# Interface mutations in a minibinder against a bacterial YbaK-domain protein

The target is a bacterial YbaK/aminoacyl-tRNA synthetase-associated domain-containing protein: MKTLVMETESKKPILVLMHGDCEVSTRQLARLMGVKHITPCEVEVAQKHTGYQVGGISPFGTRRQMPVYAESSLFQLSRIYINGGKRGFLVEIDPNNLREVLNVTEVEVALQASP

The starting design is a 68-residue minibinder: QEFKTEEEFQAQQDENAEAIKRLLEKMKGLKPKDKKELVEIFQKYIEENPDKSYNEAFDMAIKELQSQ

Computed backbone of the complex, before any changes:
């Protein structure tokens, strides 16, 4: 699982939880949220919002509380690996525990990466 | 705190990761309601205390949870 920091056209940040090998349909996510567009945050902005280095962002303990959107198919898995707060540090969890504690909004916005 | 050296930034990331490890380990021994409460208190202290370390915020969150 990867944790992405994205923002609306008004610069409101959100977290997106996605399969590591998938991309986010920003068009579908924007439509679902009722905003004009969703784009990835710049690296320095993402690090400021989360308190983590990009590539090491944990969905837990972000510097700013942000709405969390999670790809619903993540919760069909018995175990996932999340980042524990620095690059290369992965922690195994039950995805249902993640859903239980983070107040996620479940979405279906995964795109398979092009071969 | 936004303008740290690379070494200070990496040390902060290591400390943040340690605090997340402590959080996830503590959650294993908690009932679902208490897991959610701990995460919410931790998030609150992270957000409200920008000058404190994540480990300090975790210690504060544990103390608050235990006082309930």
């Amino acid at each position: 699982m990867k944790t992405l920091v994205m923002e609306t056209e008004s610069k409101k940040p959100i977290l997106v939880l996605m399969h590591g090998d998938c991309e986010v349909s920003t068009r579908q996510l924007a439509r679902l949220m009722g905003v004009k567009h969703i784009t990835p945050c710049e690296v320095e902005v993402a690090q400021k919002h989360t308190g983590y280095q990009v590539g090491g962002i944990s969905p837990f303990g972000t510097r700013r509380q942000m709405p969390v959107y999670a790809e619903s198919s993540l919760f069909q898995l018995s175990r996932i690996y999340i980042n524990g707060g620095k690059r290369g540090f992965l922690v195994e969890i039950d995805p249902n525990n993640l859903r239980e504690v983070l107040n996620v909004t479940e979405v279906e916005v995964a795109l398979q990466a092009s071969p | 705190q936004e303008f740290k050296t690379e070494e200070e930034f990496q040390a902060q990331q290591d400390e943040n990761a340690e605090a997340i490890k402590r959080l996830l380990e503590k959650m294993k021994g908690l009932k679902p309601k208490d897991k959610k409460e701990l995460v919410e208190i931790f998030q609150k202290y992270i957000e409200e205390n920008p000058d404190k370390s994540y480990n300090e915020a975790f210690d504060m969150a544990i103390k608050e949870l235990q006082s309930q």

The site consists largely of target loops, at G51–Q53, S58–Q65 and G84–F89, which offer exposed backbone and basic side chains. Target F60, V91 and V101 add a hydrophobic patch. The binder covers the site with helices 1 and 2, plus Y54 from helix 3.

All structures and binding outcomes here are computed, not measured. Each mutant is made from, and compared with, the baseline: the best design so far. Target residues are labelled as such; all others belong to the binder.

(1) Q10Y, Q13R, I46W and P50E give a large predicted loss. In the baseline, Q13 hydrogen-bonds to the backbone of target G51 and Q53, and I46 rests against target G61 and R63. Larger side chains may crowd these loops, but the mutant cannot be placed reliably, so its contacts are unknown.

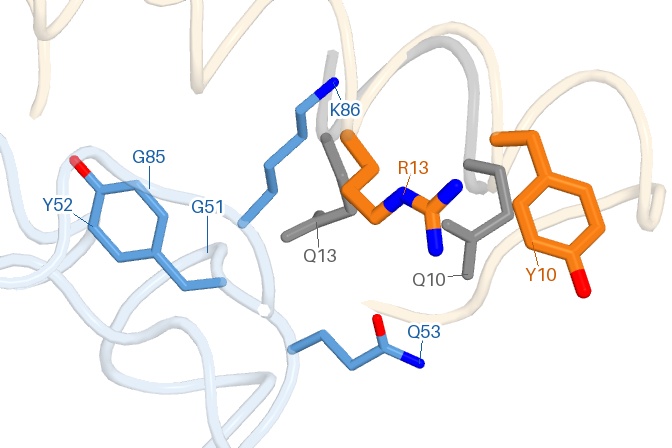
Q13R and Q10Y, overlaid on the baseline pose near target G51–Q53 and K86, with old side chains gray, new ones orange and target residues blue. These views use one predicted model apiece and draw its polar contacts as dashes; only those that persist from model to model count as bonds in the text.

(2) With Q13H, F42M, I46P and Y54F, the design is a far poorer predicted binder, and its placement is uncertain. Y54F removes the hydroxyl available to bond with the backbone of target T50 and G61, while proline may distort helix 2. The individual effects cannot be separated.

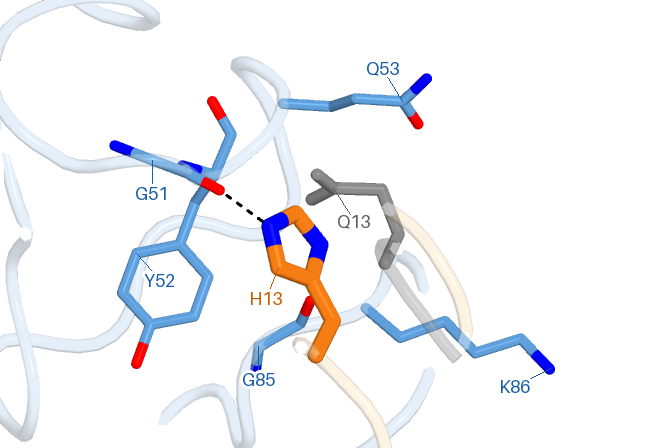
Q13H beside target G51–Q53, G85 and K86.

(3) L24F, P32Y and K36Y bring a large predicted loss. L24 on helix 1 originally meets target F60 and V91, and K36 on helix 2 hydrogen-bonds to target N103. The aromatic replacements may be too bulky, though no dependable model of the complex confirms this.

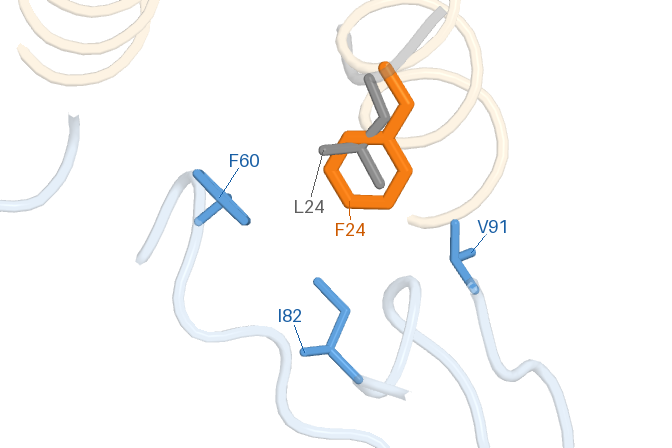
L24F, overlaid on the baseline pose near target F60, I82 and V91.

(4) The mutant carrying Q13L, K36Y, Q43T and I46Q is a much poorer predicted binder, with no well-defined pose. Leucine cannot make the side-chain hydrogen bonds of Q13, and threonine may be too short to reach the backbone of target T62 as Q43 does.

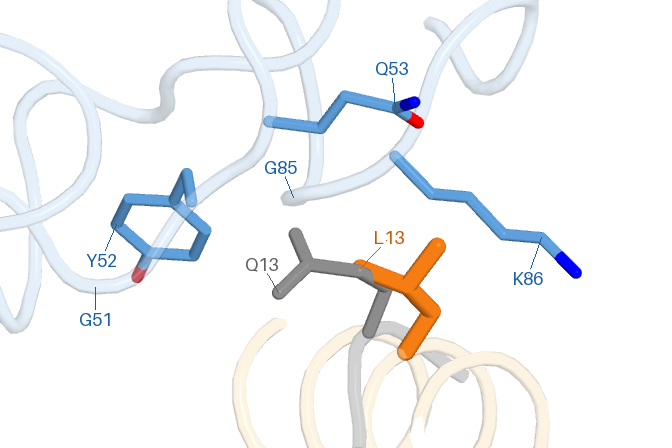
Q13L, overlaid on the baseline pose near target G51–Q53 and K86.

(5) L23R, E40A and P50I produce a large predicted loss, and the new contacts are unresolved. Of the original residues, only L23 has a substantial contact, against target F60. Putting a charge on that hydrophobic surface is a plausible cause.

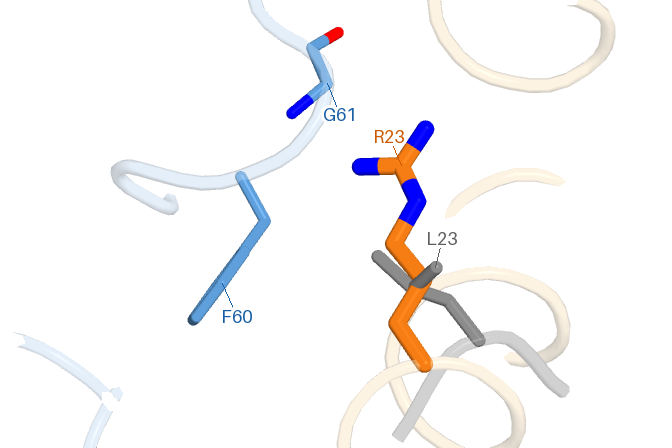
L23R beside target F60 and G61.

(6) Combining L24Y, Q43Y, I46S and Y54W makes a far poorer predicted binder that lacks a credible pose. Serine offers little to replace the packing of I46 against target G61 and R63, and the larger rings elsewhere may not fit.

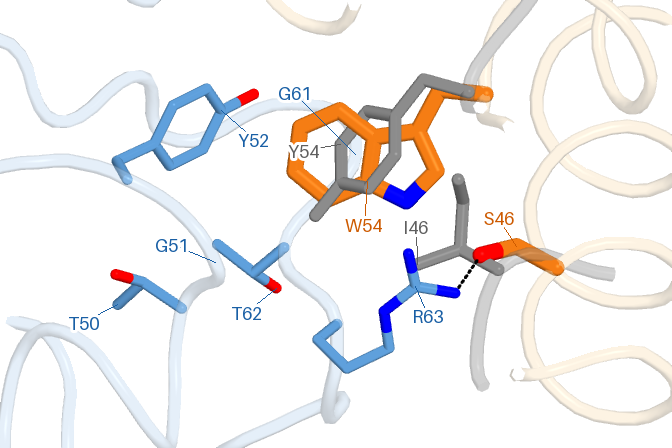
Y54W and I46S near target T50–Y52 and G61–R63.

(7) N16Q, I20H and E40Q yield a large predicted gain and are carried forward. In the middle of helix 1, I20 only packs against target Y52, F60 and G84. H20 keeps the last two contacts and adds hydrogen bonds to target S58 and the target G84 backbone. The longer Q16 trades a backbone bond at target G51 for bonds at target T50 and G61, although Y54 loses its own bond to the latter. Q40 merely grazes target N103. Better pairing with the loops' polar groups probably explains the gain, but no mutation is isolated.

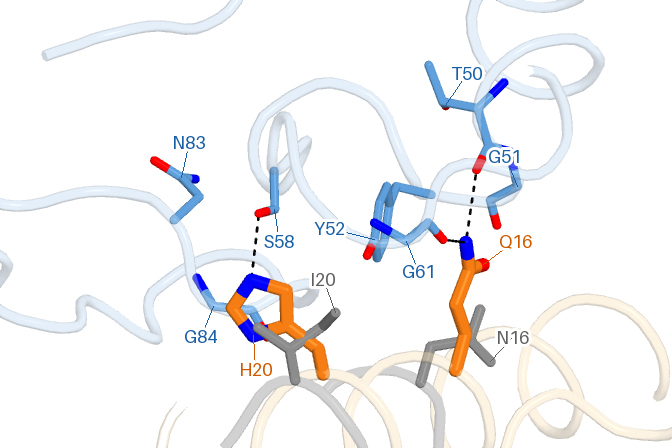
I20H and N16Q among target T50–Y52, S58, G61 and G84.

(8) F9I, E15S, K35R and Y54H make a better predicted binder, which becomes the baseline. Marginal contacts turn into definite ones: I9 lies against target Q53, and R35 hydrogen-bonds to target N97 and forms a salt bridge with target E100. H54 bonds to target Y52 and the target G61 backbone, while Q16 shifts its bonding back to target G51. Q13 gains a bond to the target R87 backbone, and position 15 stays off the interface. The gain may be shared among these changes.

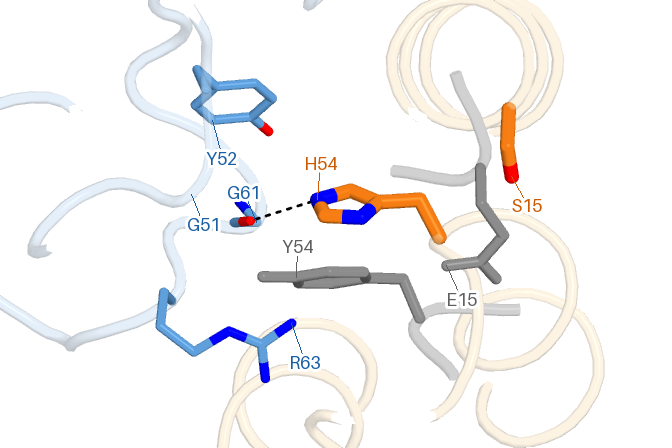
Y54H and E15S, shown with target G51, Y52, G61 and R63.

(9) Q12R, Q13G, K21A and I46V cause a large predicted loss. Positions 12 and 13 give up their bonds to the backbone of target G51 and R87, A21 no longer reaches target F89, and V46 loses target R63. H54 also parts from target Y52. The shorter side chains appear to thin the interface, and glycine may destabilize helix 1.

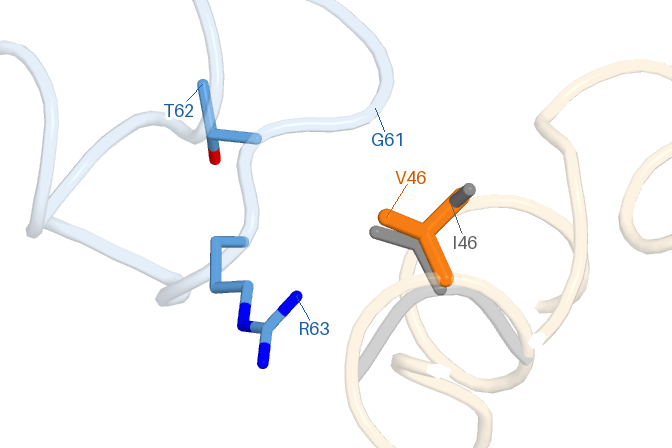
I46V beside target G61–R63.

(10) D14E with L24V gives a predicted gain, and both are retained. E14 preserves the salt bridge to target K86 and, being longer, also packs against it. V24 stays on target V91 but loses target I93, and M27 leaves target V101. The added packing at position 14 may help; the contacts offer no clear benefit for valine.

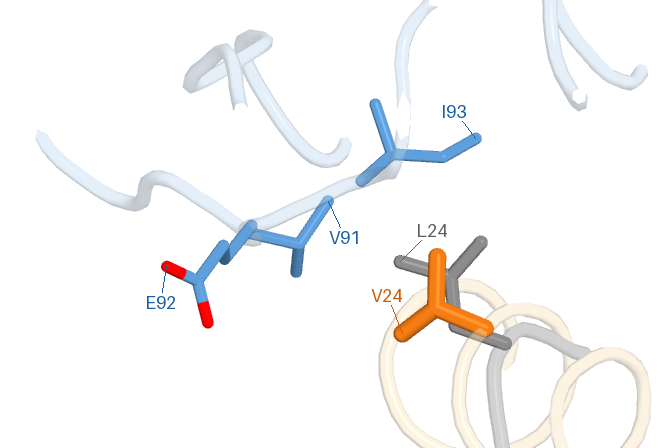
L24V beside target V91–I93.

(11) The H20I, L23P and V39R mutant is a far poorer predicted binder and has no reliable placement. Isoleucine cannot reproduce the bonds of H20, which in this baseline reach target Y52, S58 and G84. Proline probably disrupts helix 1, and arginine introduces charge where V39 meets target F60 and V101.

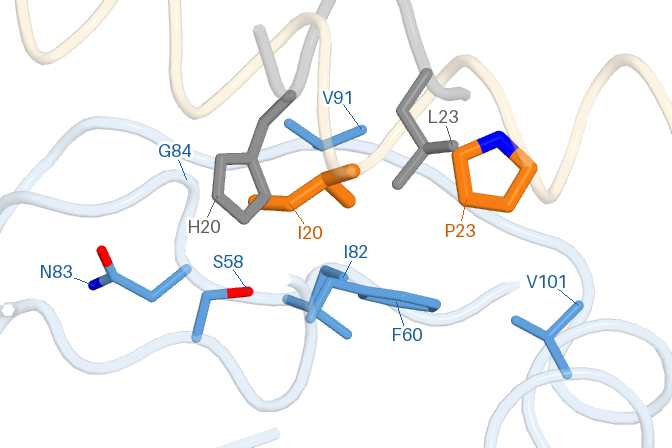
H20I and L23P near target S58, F60, G84 and V101.

(12) Q10E, Q13E, H20V and V24L result in a predicted loss. E13 adds a salt bridge to target R87 and L24 reaches target F60, while E10 makes no lasting contact. V20, however, retains only packing against target G84, and H54 loses its bond to target Y52. The missing histidine bonds seem to outweigh the additions.

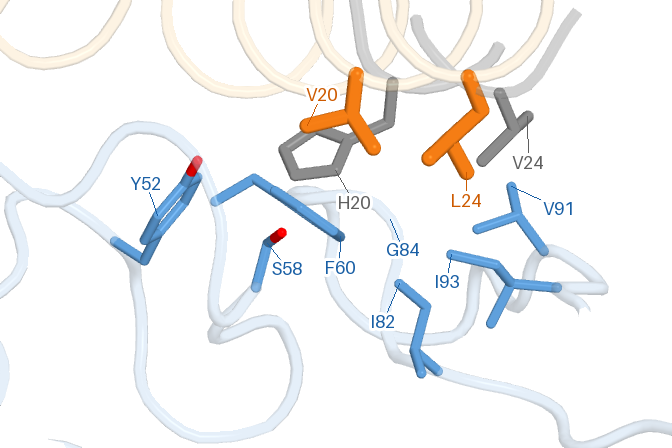
H20V and V24L near target Y52, S58, F60, G84 and V91.

(13) I9V, P32K and I46M make a much poorer predicted binder. V9 and Q13 both lose target Q53, and Q13 also loses its bond to target R87. K32 and M46 keep their predecessors' partners, and new contacts appear elsewhere, so the contacts do not readily explain a loss this large.

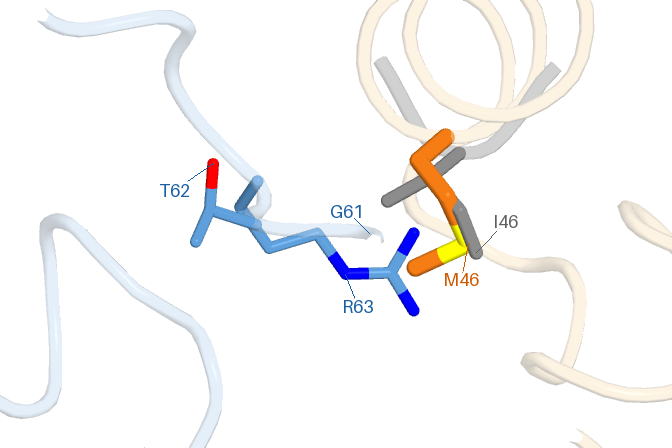
I46M beside target G61–R63.

(14) For H20Y with L23I, the predicted loss is large. Y20 lies against target F60, I82, G84 and V91 but makes none of histidine's hydrogen bonds, and I23 loses contact with target F60. A larger ring seems no substitute for the polar fit of H20, although the altered branching at position 23 may also contribute.

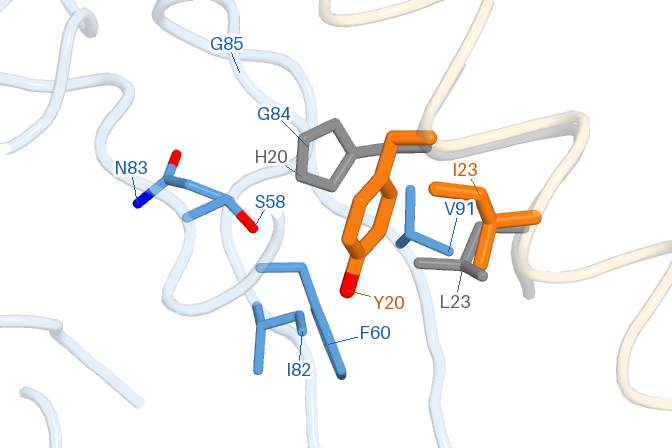
H20Y and L23I near target S58, F60, I82, G84 and V91.

(15) Q13E, K21A, V24L and I41L give a poorer predicted binder. E13 again pairs with target R87, but A21 loses target F89 and L24 only brushes target V91 and I93. H20 exchanges its contacts with target Y52 for ones with target F60 and N83. Position 41 remains outside the interface. The extra salt bridge apparently cannot offset the other changes.

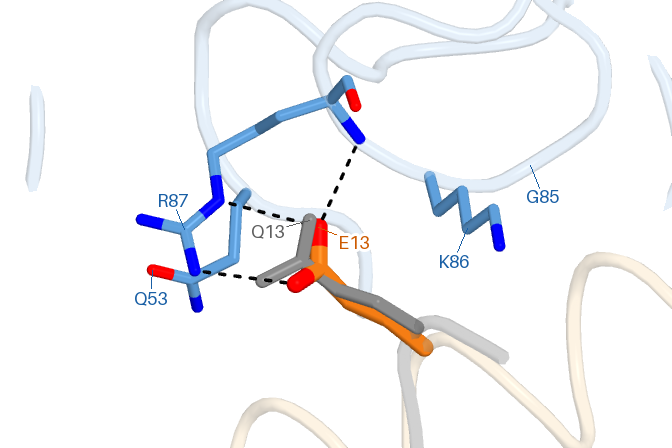
Q13E beside target Q53 and G85–R87.

(16) A17L and V39W lead to a large predicted loss, with no trustworthy pose. In the baseline, A17 sits close to target G84, K86 and F89, and V39 fits against target F60 and V101. Either position may lack room for a bigger side chain.

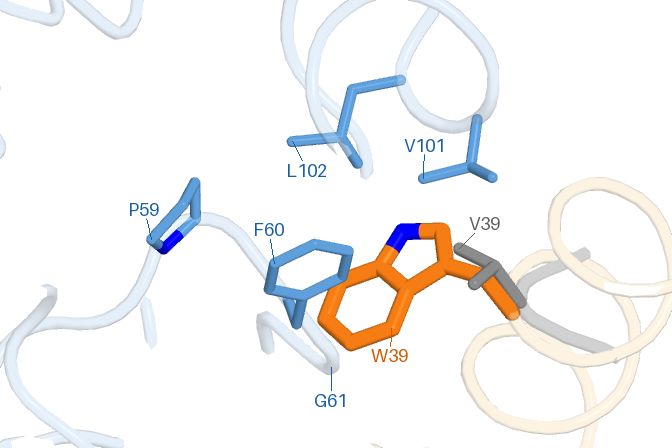
V39W, overlaid on the baseline pose near target P59–G61, V101 and L102.

(17) Q16N, H20I and V24L, which restore starting residues, combine with I46V to make a far poorer predicted binder. N16 and I20 still touch the loops but no longer hydrogen-bond to them, and A17 loses its backbone bond to target G84. L24 gains target F60 and V46 keeps the contacts of I46, which points to the lost polar interactions as the likelier cause.

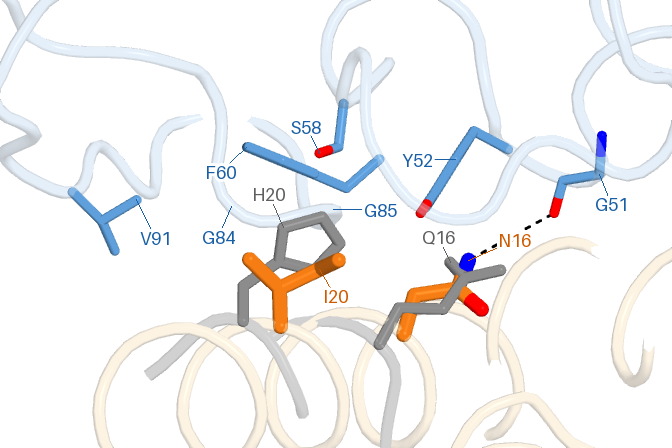
H20I and Q16N among target G51, Y52, S58, F60 and G84.

(18) V24I, M27L and R35S leave predicted binding essentially unchanged, and the baseline stands. I24 adds target I93 to its contact with target V91, L27 remains marginal, and S35 gives up the bonds to target N97 and E100. Either those bonds matter little or the added packing compensates.

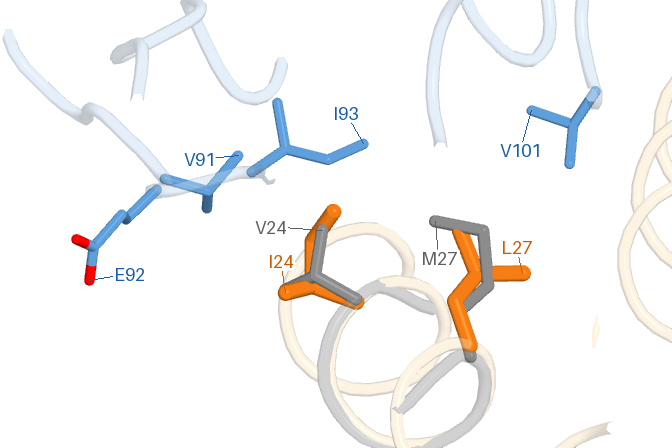
V24I and M27L near target V91–I93 and V101.

The best design is mutant 10, a far better predicted binder than the start, with a confidently modelled interface. It carries F9I, D14E, E15S, N16Q, I20H, L24V, K35R, E40Q and Y54H.

Final sequence: QEFKTEEEIQAQQESQAEAHKRLVEKMKGLKPKDRKELVQIFQKYIEENPDKSHNEAFDMAIKELQSQ

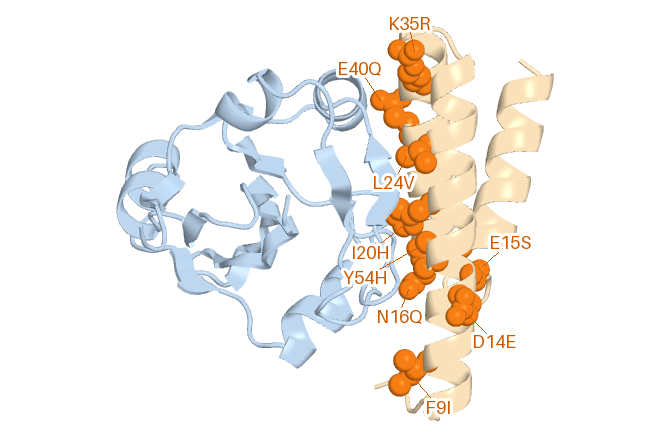
The final complex, with the target pale blue, the binder pale orange and side chains that differ from the start as orange spheres.

The predictions favor a binder that hydrogen-bonds to the target's loops and covers its hydrophobic patch with modest aliphatic side chains. Because mutations always come in groups, each positional preference is an inference. The best supported is histidine at position 20, bonding to target Y52, S58 and G84. Glutamines at 12, 13, 16 and 43, together with H54, engage exposed target backbone, and an acidic residue at 14 pairs with target K86. The salt bridge from R35 appears less essential.

For packing, the models favor a small A17, L23 and V39 against target F60, and valine or isoleucine at 24 against target V91. I9, K21 and I46 extend the interface to target Q53, F89 and R63, respectively. The changes to avoid, all associated with predicted losses, are replacing H20 or I46, placing aromatics at 24 or 39, putting charge against target F60, and introducing proline or glycine within the contacting helices.